Client: A tryptophan sits on a strand in this site on a DUF1902 domain-containing protein from Acetobacteraceae. What suits the surface around it?

The target is: MTKFTIRAHWDTDARVWWAESEDVPGLVAEAETHEALIADLRMIVPELLMLNTPEVHHDRMIMSIISDQAEEVSYA

The starting minibinder, 85 residues long, is: MSKEEKKKEKEDKKERKLYIKLAKEVIKWGRERFKGNPEAMELLDLADEMVDALKNKDPGELKELVKQVRALYMLLEKKFGPENQ

Co-folded model of the target and the binder:
Amino acid sequence: MTKFTIRAHWDTDARVWWAESEDVPGLVAEAETHEALIADLRMIVPELLMLNTPEVHHDRMIMSIISDQAEEVSYA
Amino acid sequence: MSKEEKKKEKEDKKERKLYIKLAKEVIKWGRERFKGNPEAMELLDLADEMVDALKNKDPGELKELVKQVRALYMLLEKKFGPENQ
Repeated sequence: MTKFTIRAHWDTDARVWWAESEDVPGLVAEAETHEALIADLRMIVPELLMLNTPEVHHDRMIMSIISDQAEEVSYA
Repeated sequence: MSKEEKKKEKEDKKERKLYIKLAKEVIKWGRERFKGNPEAMELLDLADEMVDALKNKDPGELKELVKQVRALYMLLEKKFGPENQ
């Protein structure tokens, strides 16, 4: 089992989720929703790992996604 | 220019800035990864020039540019990565 940490960030100004990882060389991804971001990562991450770490057998891969989103809330 | 149009243009500028940042990060990673490979570096230099030339395009076009730059990185790994070194 191989676990890769992906960090997802909500950019409040651009209104876009974007992701990066120190564990997956060359990874950047972006999406308008968190669900869309995860769907994209499911496609992108395996392809990158196959290309840049082919010597590692990835028979069971776990994406550990740490998401950062700040939300303003109102009292009303 | 209306208040709503000014707000949308401000948001578009911020969205463009993010996509340019993301494209530049992939190029930076590629330069580190393929340091010392002249063919790869030439392609990354062309990609960098293309990002700069297109930086004022619509955010949707820049979003596609990010995908194209990532595709370039994947191609470089396929051509010059561990399997072919």

Consultant: We can compare each step with the working design, the best one so far. All structures and binding effects here are computed, and only experiments could confirm them.

Client: What about V26Y in the binder's first helix, with E77R in its third?

Consultant: The start has no reliable placement on the target, so the old contacts are unknown. The pair is predicted to weaken binding. The variant cannot be placed either, leaving the result unexplained.

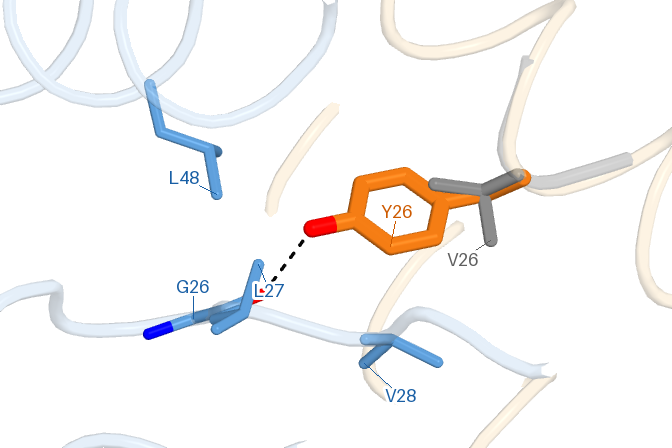
V26Y near target Gly26, Val28 and Leu48, with the old side chain gray, the new one orange and target residues blue. Each close-up shows one of several predicted models, with close polar atoms joined by dashes; the text goes by what most predictions agree on, which may be fewer bonds.

Client: And Y19I with L22Y, both in the first helix?

Consultant: Neither old residue has known partners. Predicted binding weakens, and without a dependable pose neither mutation can be singled out.

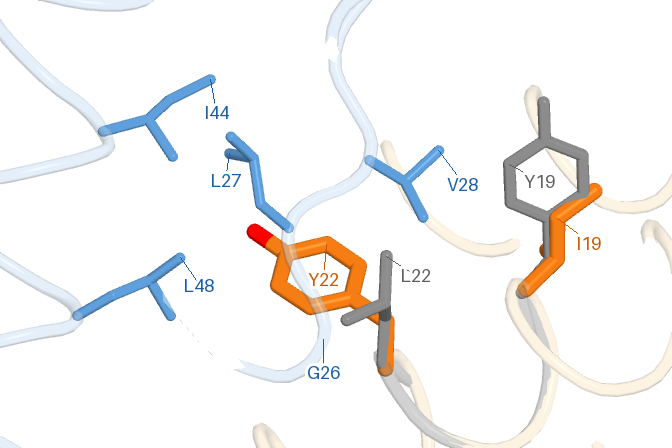
Y19I and L22Y, with target Val28, Ile44 and Leu48.

Client: How does Y19D fare alone?

Consultant: Swapping that same tyrosine for aspartate is predicted to weaken binding. The lost ring or added negative charge may matter, but no trustworthy contacts settle it.

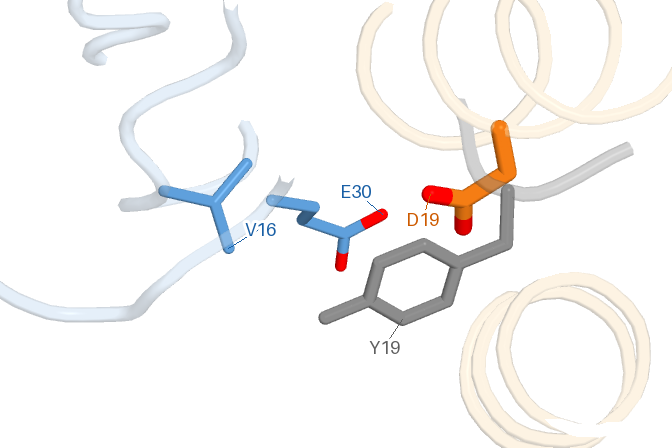
Y19D, with target Val16 and Glu30.

Client: K78E reverses a charge in the third helix. What follows?

Consultant: Binder Lys78 has no assignable contacts in the start. The reversal is predicted to weaken binding, and the pose remains too uncertain to say why.

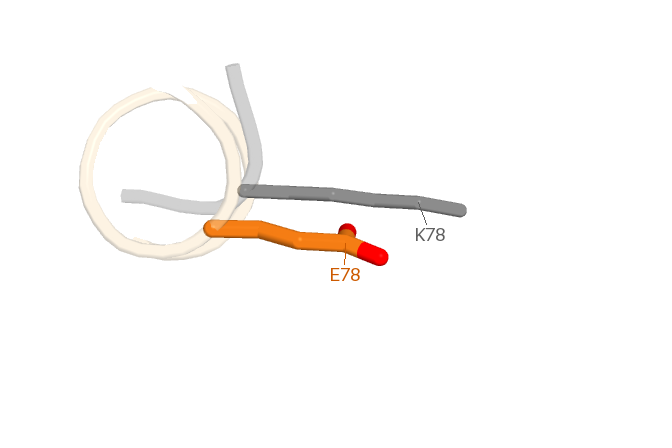
A close-up of K78E on the binder.

Client: What about E77A, next door?

Consultant: Binder Glu77 likewise has no known partner. This step is predicted to strengthen binding greatly and becomes the working design. Ala77 rests against Leu51 on a target helix. A small nonpolar side chain probably suits that leucine better than a long charged one, which also fits the step containing E77R.

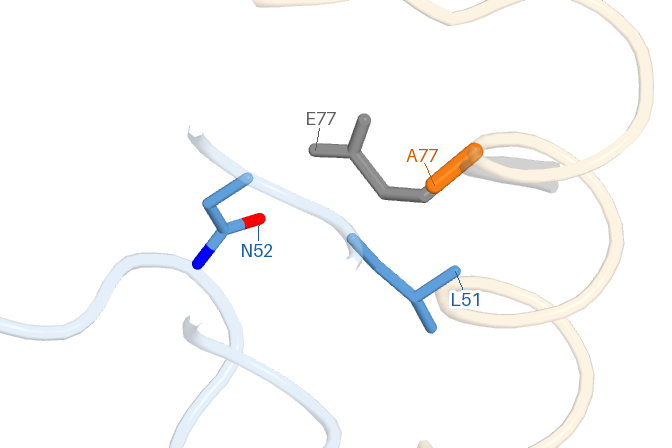
E77A, with target Leu51 and Asn52.

Client: Staying in the third helix, what do K63R and M74E do?

Consultant: Binder Lys63 touches target Glu30, while Met74 lies against target Glu47, Leu48 and Leu51. Together the mutations are predicted to weaken binding sharply. No reliable pose remains, plausibly because glutamate brings negative charge to two leucines and another acid.

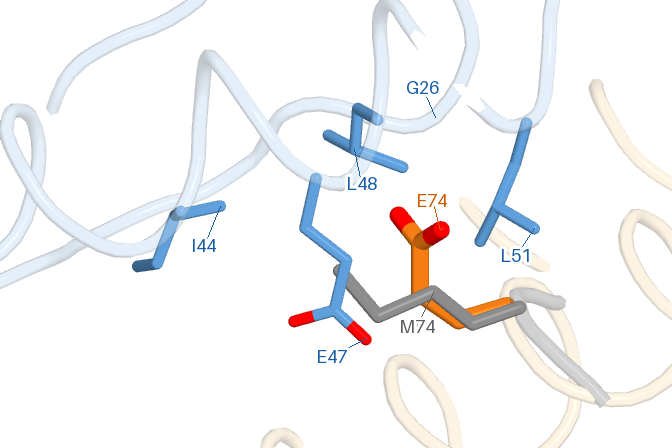
M74E, with target Glu47, Leu48 and Leu51.

Client: Suppose M74E comes with L18E instead?

Consultant: Leu18, in the binder's first helix, contacts target Val16 and the tryptophan, Trp18. Modelled binding weakens greatly, and the placement becomes uncertain. Both mutations put charge into hydrophobic contacts, so either could contribute.

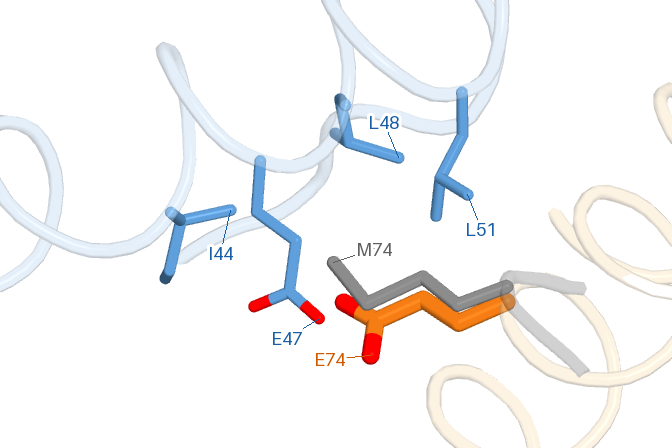
M74E, with target Ile44, Glu47, Leu48 and Leu51.

Client: What happens with E15R in the first helix?

Consultant: Binder Glu15 touches Ala14 in a target loop. Arginine is predicted to strengthen binding and is carried forward. It hydrogen-bonds to the backbone of target Ala14 and Arg15, lies against Ala14 and Val16, and forms a salt bridge with Glu32. Binder Glu25 also gains contact with target Val28. Replacing an acid near target Glu32 probably helps.

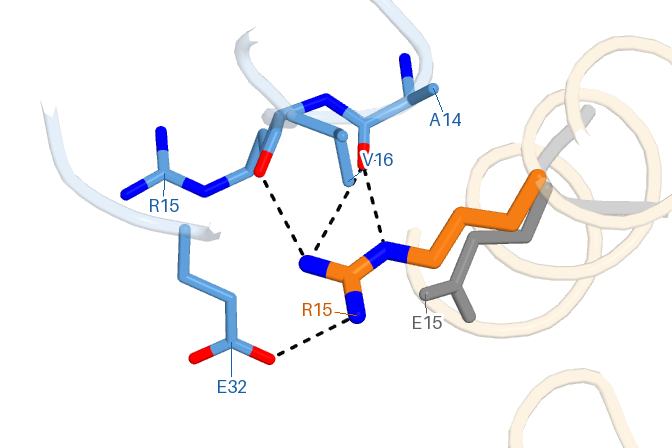
E15R, with target Ala14, Arg15, Val16 and Glu32.

Client: And M74E by itself?

Consultant: The methionine still covers target Glu47, Leu48 and Leu51. This mutation alone is predicted to weaken binding severely. Glu74 finds no lasting partner, and binder Arg15 and Glu25 lose target Val16 and Val28, respectively. That suggests the methionine's hydrophobic contact steadies the wider interface.

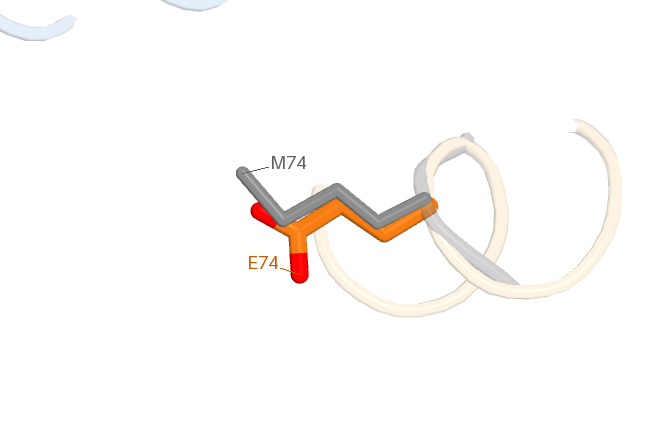
A close-up of M74E on the binder.

Client: How about K21L with L22K, exchanging neighbors in the first helix?

Consultant: Both old residues touch target Trp18, and Leu22 also meets target Val28 and Glu30. The exchange is predicted to weaken binding substantially. Leu21 has no stable contact, while Lys22 keeps Trp18 and Val28. Binder Val66 and Arg70 gain contact with Val28, but Glu25 loses it, binder Arg15 leaves target Val16, and Lys14 loses its salt bridge to target Asp13. Lysine may suit the hydrophobic strand surface poorly, though its effect is not isolated.

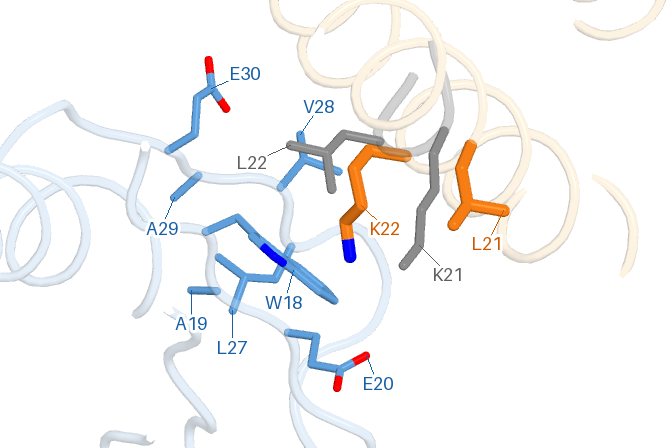
K21L and L22K, with target Trp18, Val28 and Glu30.

Client: What of R70I in the third helix and P82Y in the following loop?

Consultant: Binder Arg70 hydrogen-bonds to the backbone of target Val28 and touches Ile44; Pro82 rests on target Pro54. Binding is predicted to weaken greatly, with no dependable pose. Isoleucine cannot make that side-chain hydrogen bond, although the bulky tyrosine could also be responsible.

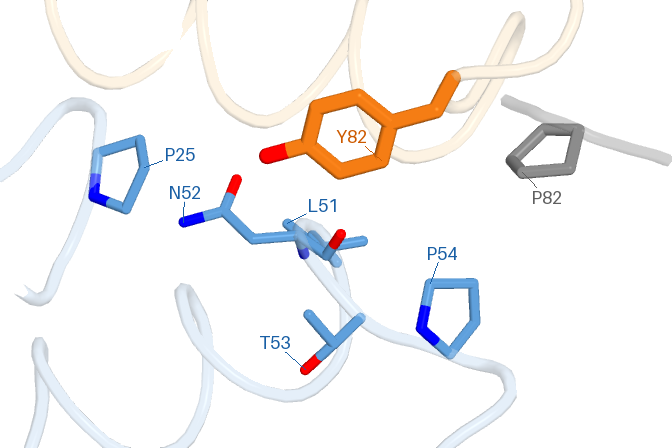
P82Y, with target Leu51, Asn52 and Pro54.

Client: L22I and Y73W change one residue in each of those helices. What is the result?

Consultant: Binder Leu22 contacts target Trp18, Val28 and Glu30. Tyr73 sits against target Gly26 and Leu48 and hydrogen-bonds to Asn52. The pair is predicted to weaken binding markedly, leaving the placement unresolved. Shape may matter here: isoleucine branches closer to the backbone, and tryptophan is larger and lacks tyrosine's hydroxyl.

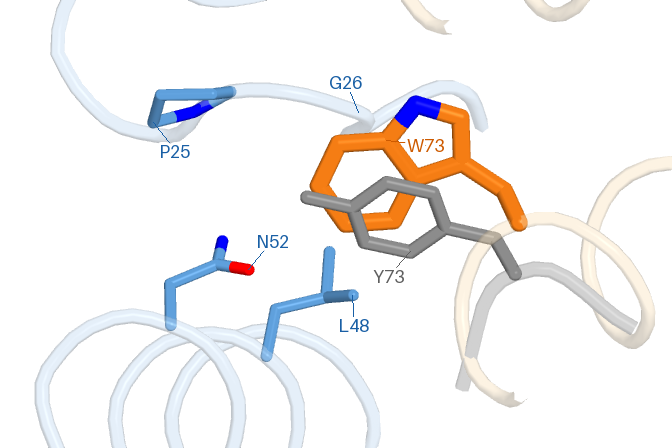
Y73W, with target Gly26, Leu48 and Asn52.

Client: And K10R with R15N, early in the first helix?

Consultant: Binder Lys10 only grazes target Asp13, while binder Arg15 engages target Ala14, Arg15, Val16 and Glu32. This step is predicted to weaken binding. Arg10 has no consistent partner, and Asn15 keeps only its packing and backbone hydrogen bond with Ala14. Binder Glu25 and Pro82 lose their contacts with target Val28 and Pro54. Asparagine's shorter reach may contribute.

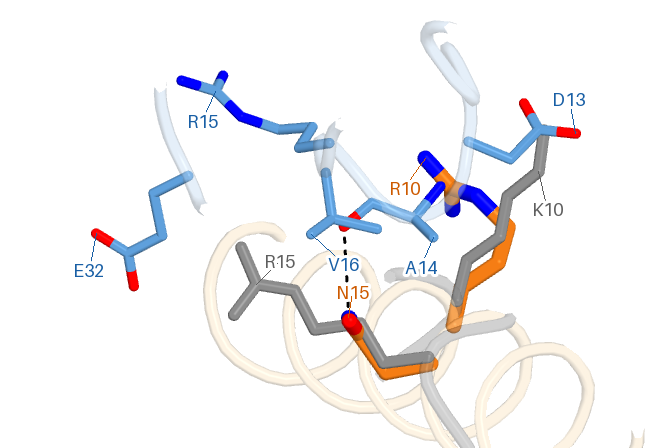
K10R and R15N, with target Asp13, Ala14 and Glu32.

Client: What do E11R and Y19R do in that helix?

Consultant: Binder Glu11 touches target Ala14 and Arg15, and Tyr19 leans on target Glu30. The pair is predicted to strengthen binding, and both join the working design. Arg11 touches Ala14, while Arg19 keeps the Glu30 contact and adds a salt bridge. Binder Arg15 and Leu18 lose target Val16, and Leu22 loses Glu30. Better charge matching probably outweighs those losses, consistent with Y19D, but neither mutation earns sole credit.

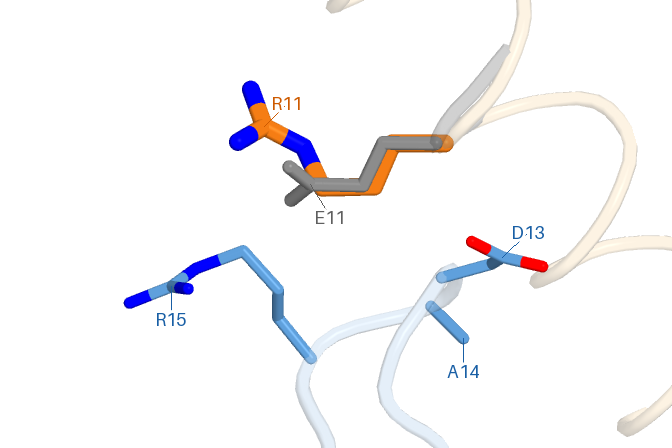
E11R, with target Asp13, Ala14 and Arg15.

Client: Farther along the helix, what about W29Y?

Consultant: Binder Trp29 covers Pro25 and Gly26 in a target loop. Tyrosine is predicted to weaken binding. It keeps only Pro25, although binder Val66 and Arg70 gain contact with target Val28. The smaller ring probably covers the loop less well.

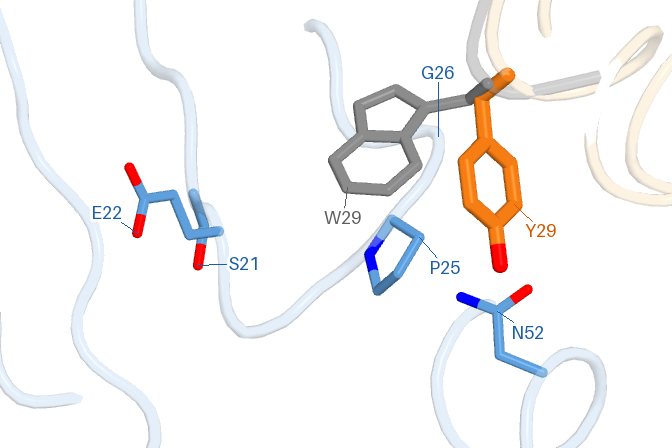
W29Y, with target Pro25, Gly26 and Asn52.

Client: How does R15L compare?

Consultant: Binder Arg15 now touches target Ala14, hydrogen-bonds to its backbone and pairs with Glu32. Predicted binding is essentially unchanged, so arginine stays. Leu15 lies against target Ala14 and Val16, while binder Arg11 takes up a hydrogen bond to the Ala14 backbone. These contacts seem to compensate, suggesting the salt bridge is dispensable.

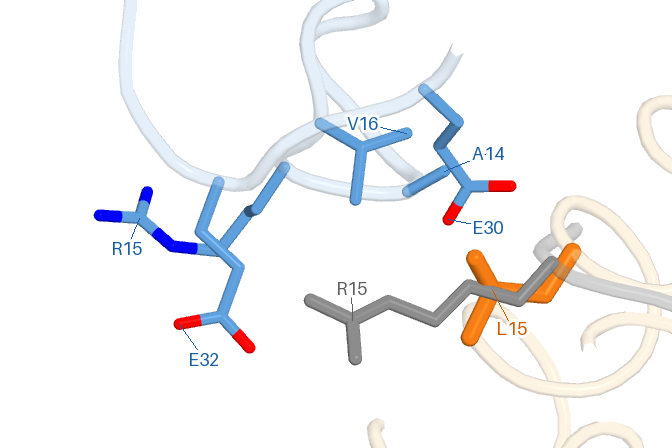
R15L, with target Ala14, Val16 and Glu32.

Client: Which design comes out best overall?

Consultant: The one carrying E11R, E15R, Y19R and E77A. Together they are predicted to strengthen binding greatly over the start, with a confidently modelled interface.

Its sequence is: MSKEEKKKEKRDKKRRKLRIKLAKEVIKWGRERFKGNPEAMELLDLADEMVDALKNKDPGELKELVKQVRALYMLLAKKFGPENQ

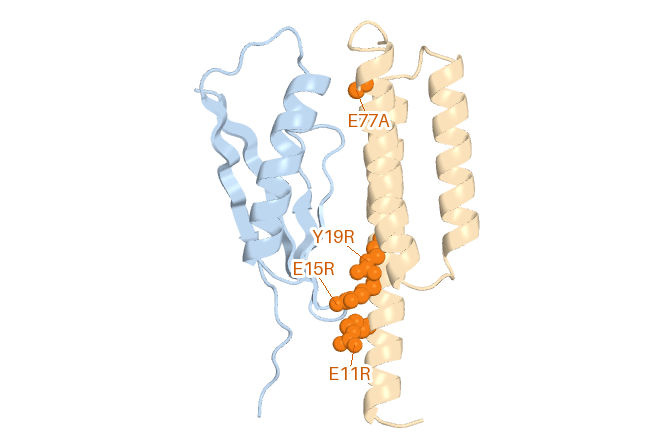
The final complex, with the target pale blue, the binder pale orange and side chains that differ from the start as orange spheres.

Client: So what does this target want from a binder?

Consultant: The predictions favor a hydrophobic center. Binder Met74 and a small Ala77 meet the target helix around Leu51, Leu18 and Leu22 cover target Trp18, and Trp29's broad ring spans target Pro25 and Gly26. Hydrogen bonds accompany that packing, from binder Tyr73 and Arg33 to target Asn52, and from Arg70 to the backbone of target Val28.

Along the first helix, they favor positive side chains facing acids: binder Lys10 and Lys14 at target Asp13, and Arg19 at target Glu30, with Arg11 beside target Ala14. Binder position 15 accepts arginine or leucine.

They argue against acids at binder positions 15, 19, 74, 77 and 78, and against a smaller ring at 29. Leu18, Leu22, Arg70 and Tyr73 also look worth preserving in the binder, though that evidence comes only from paired mutations.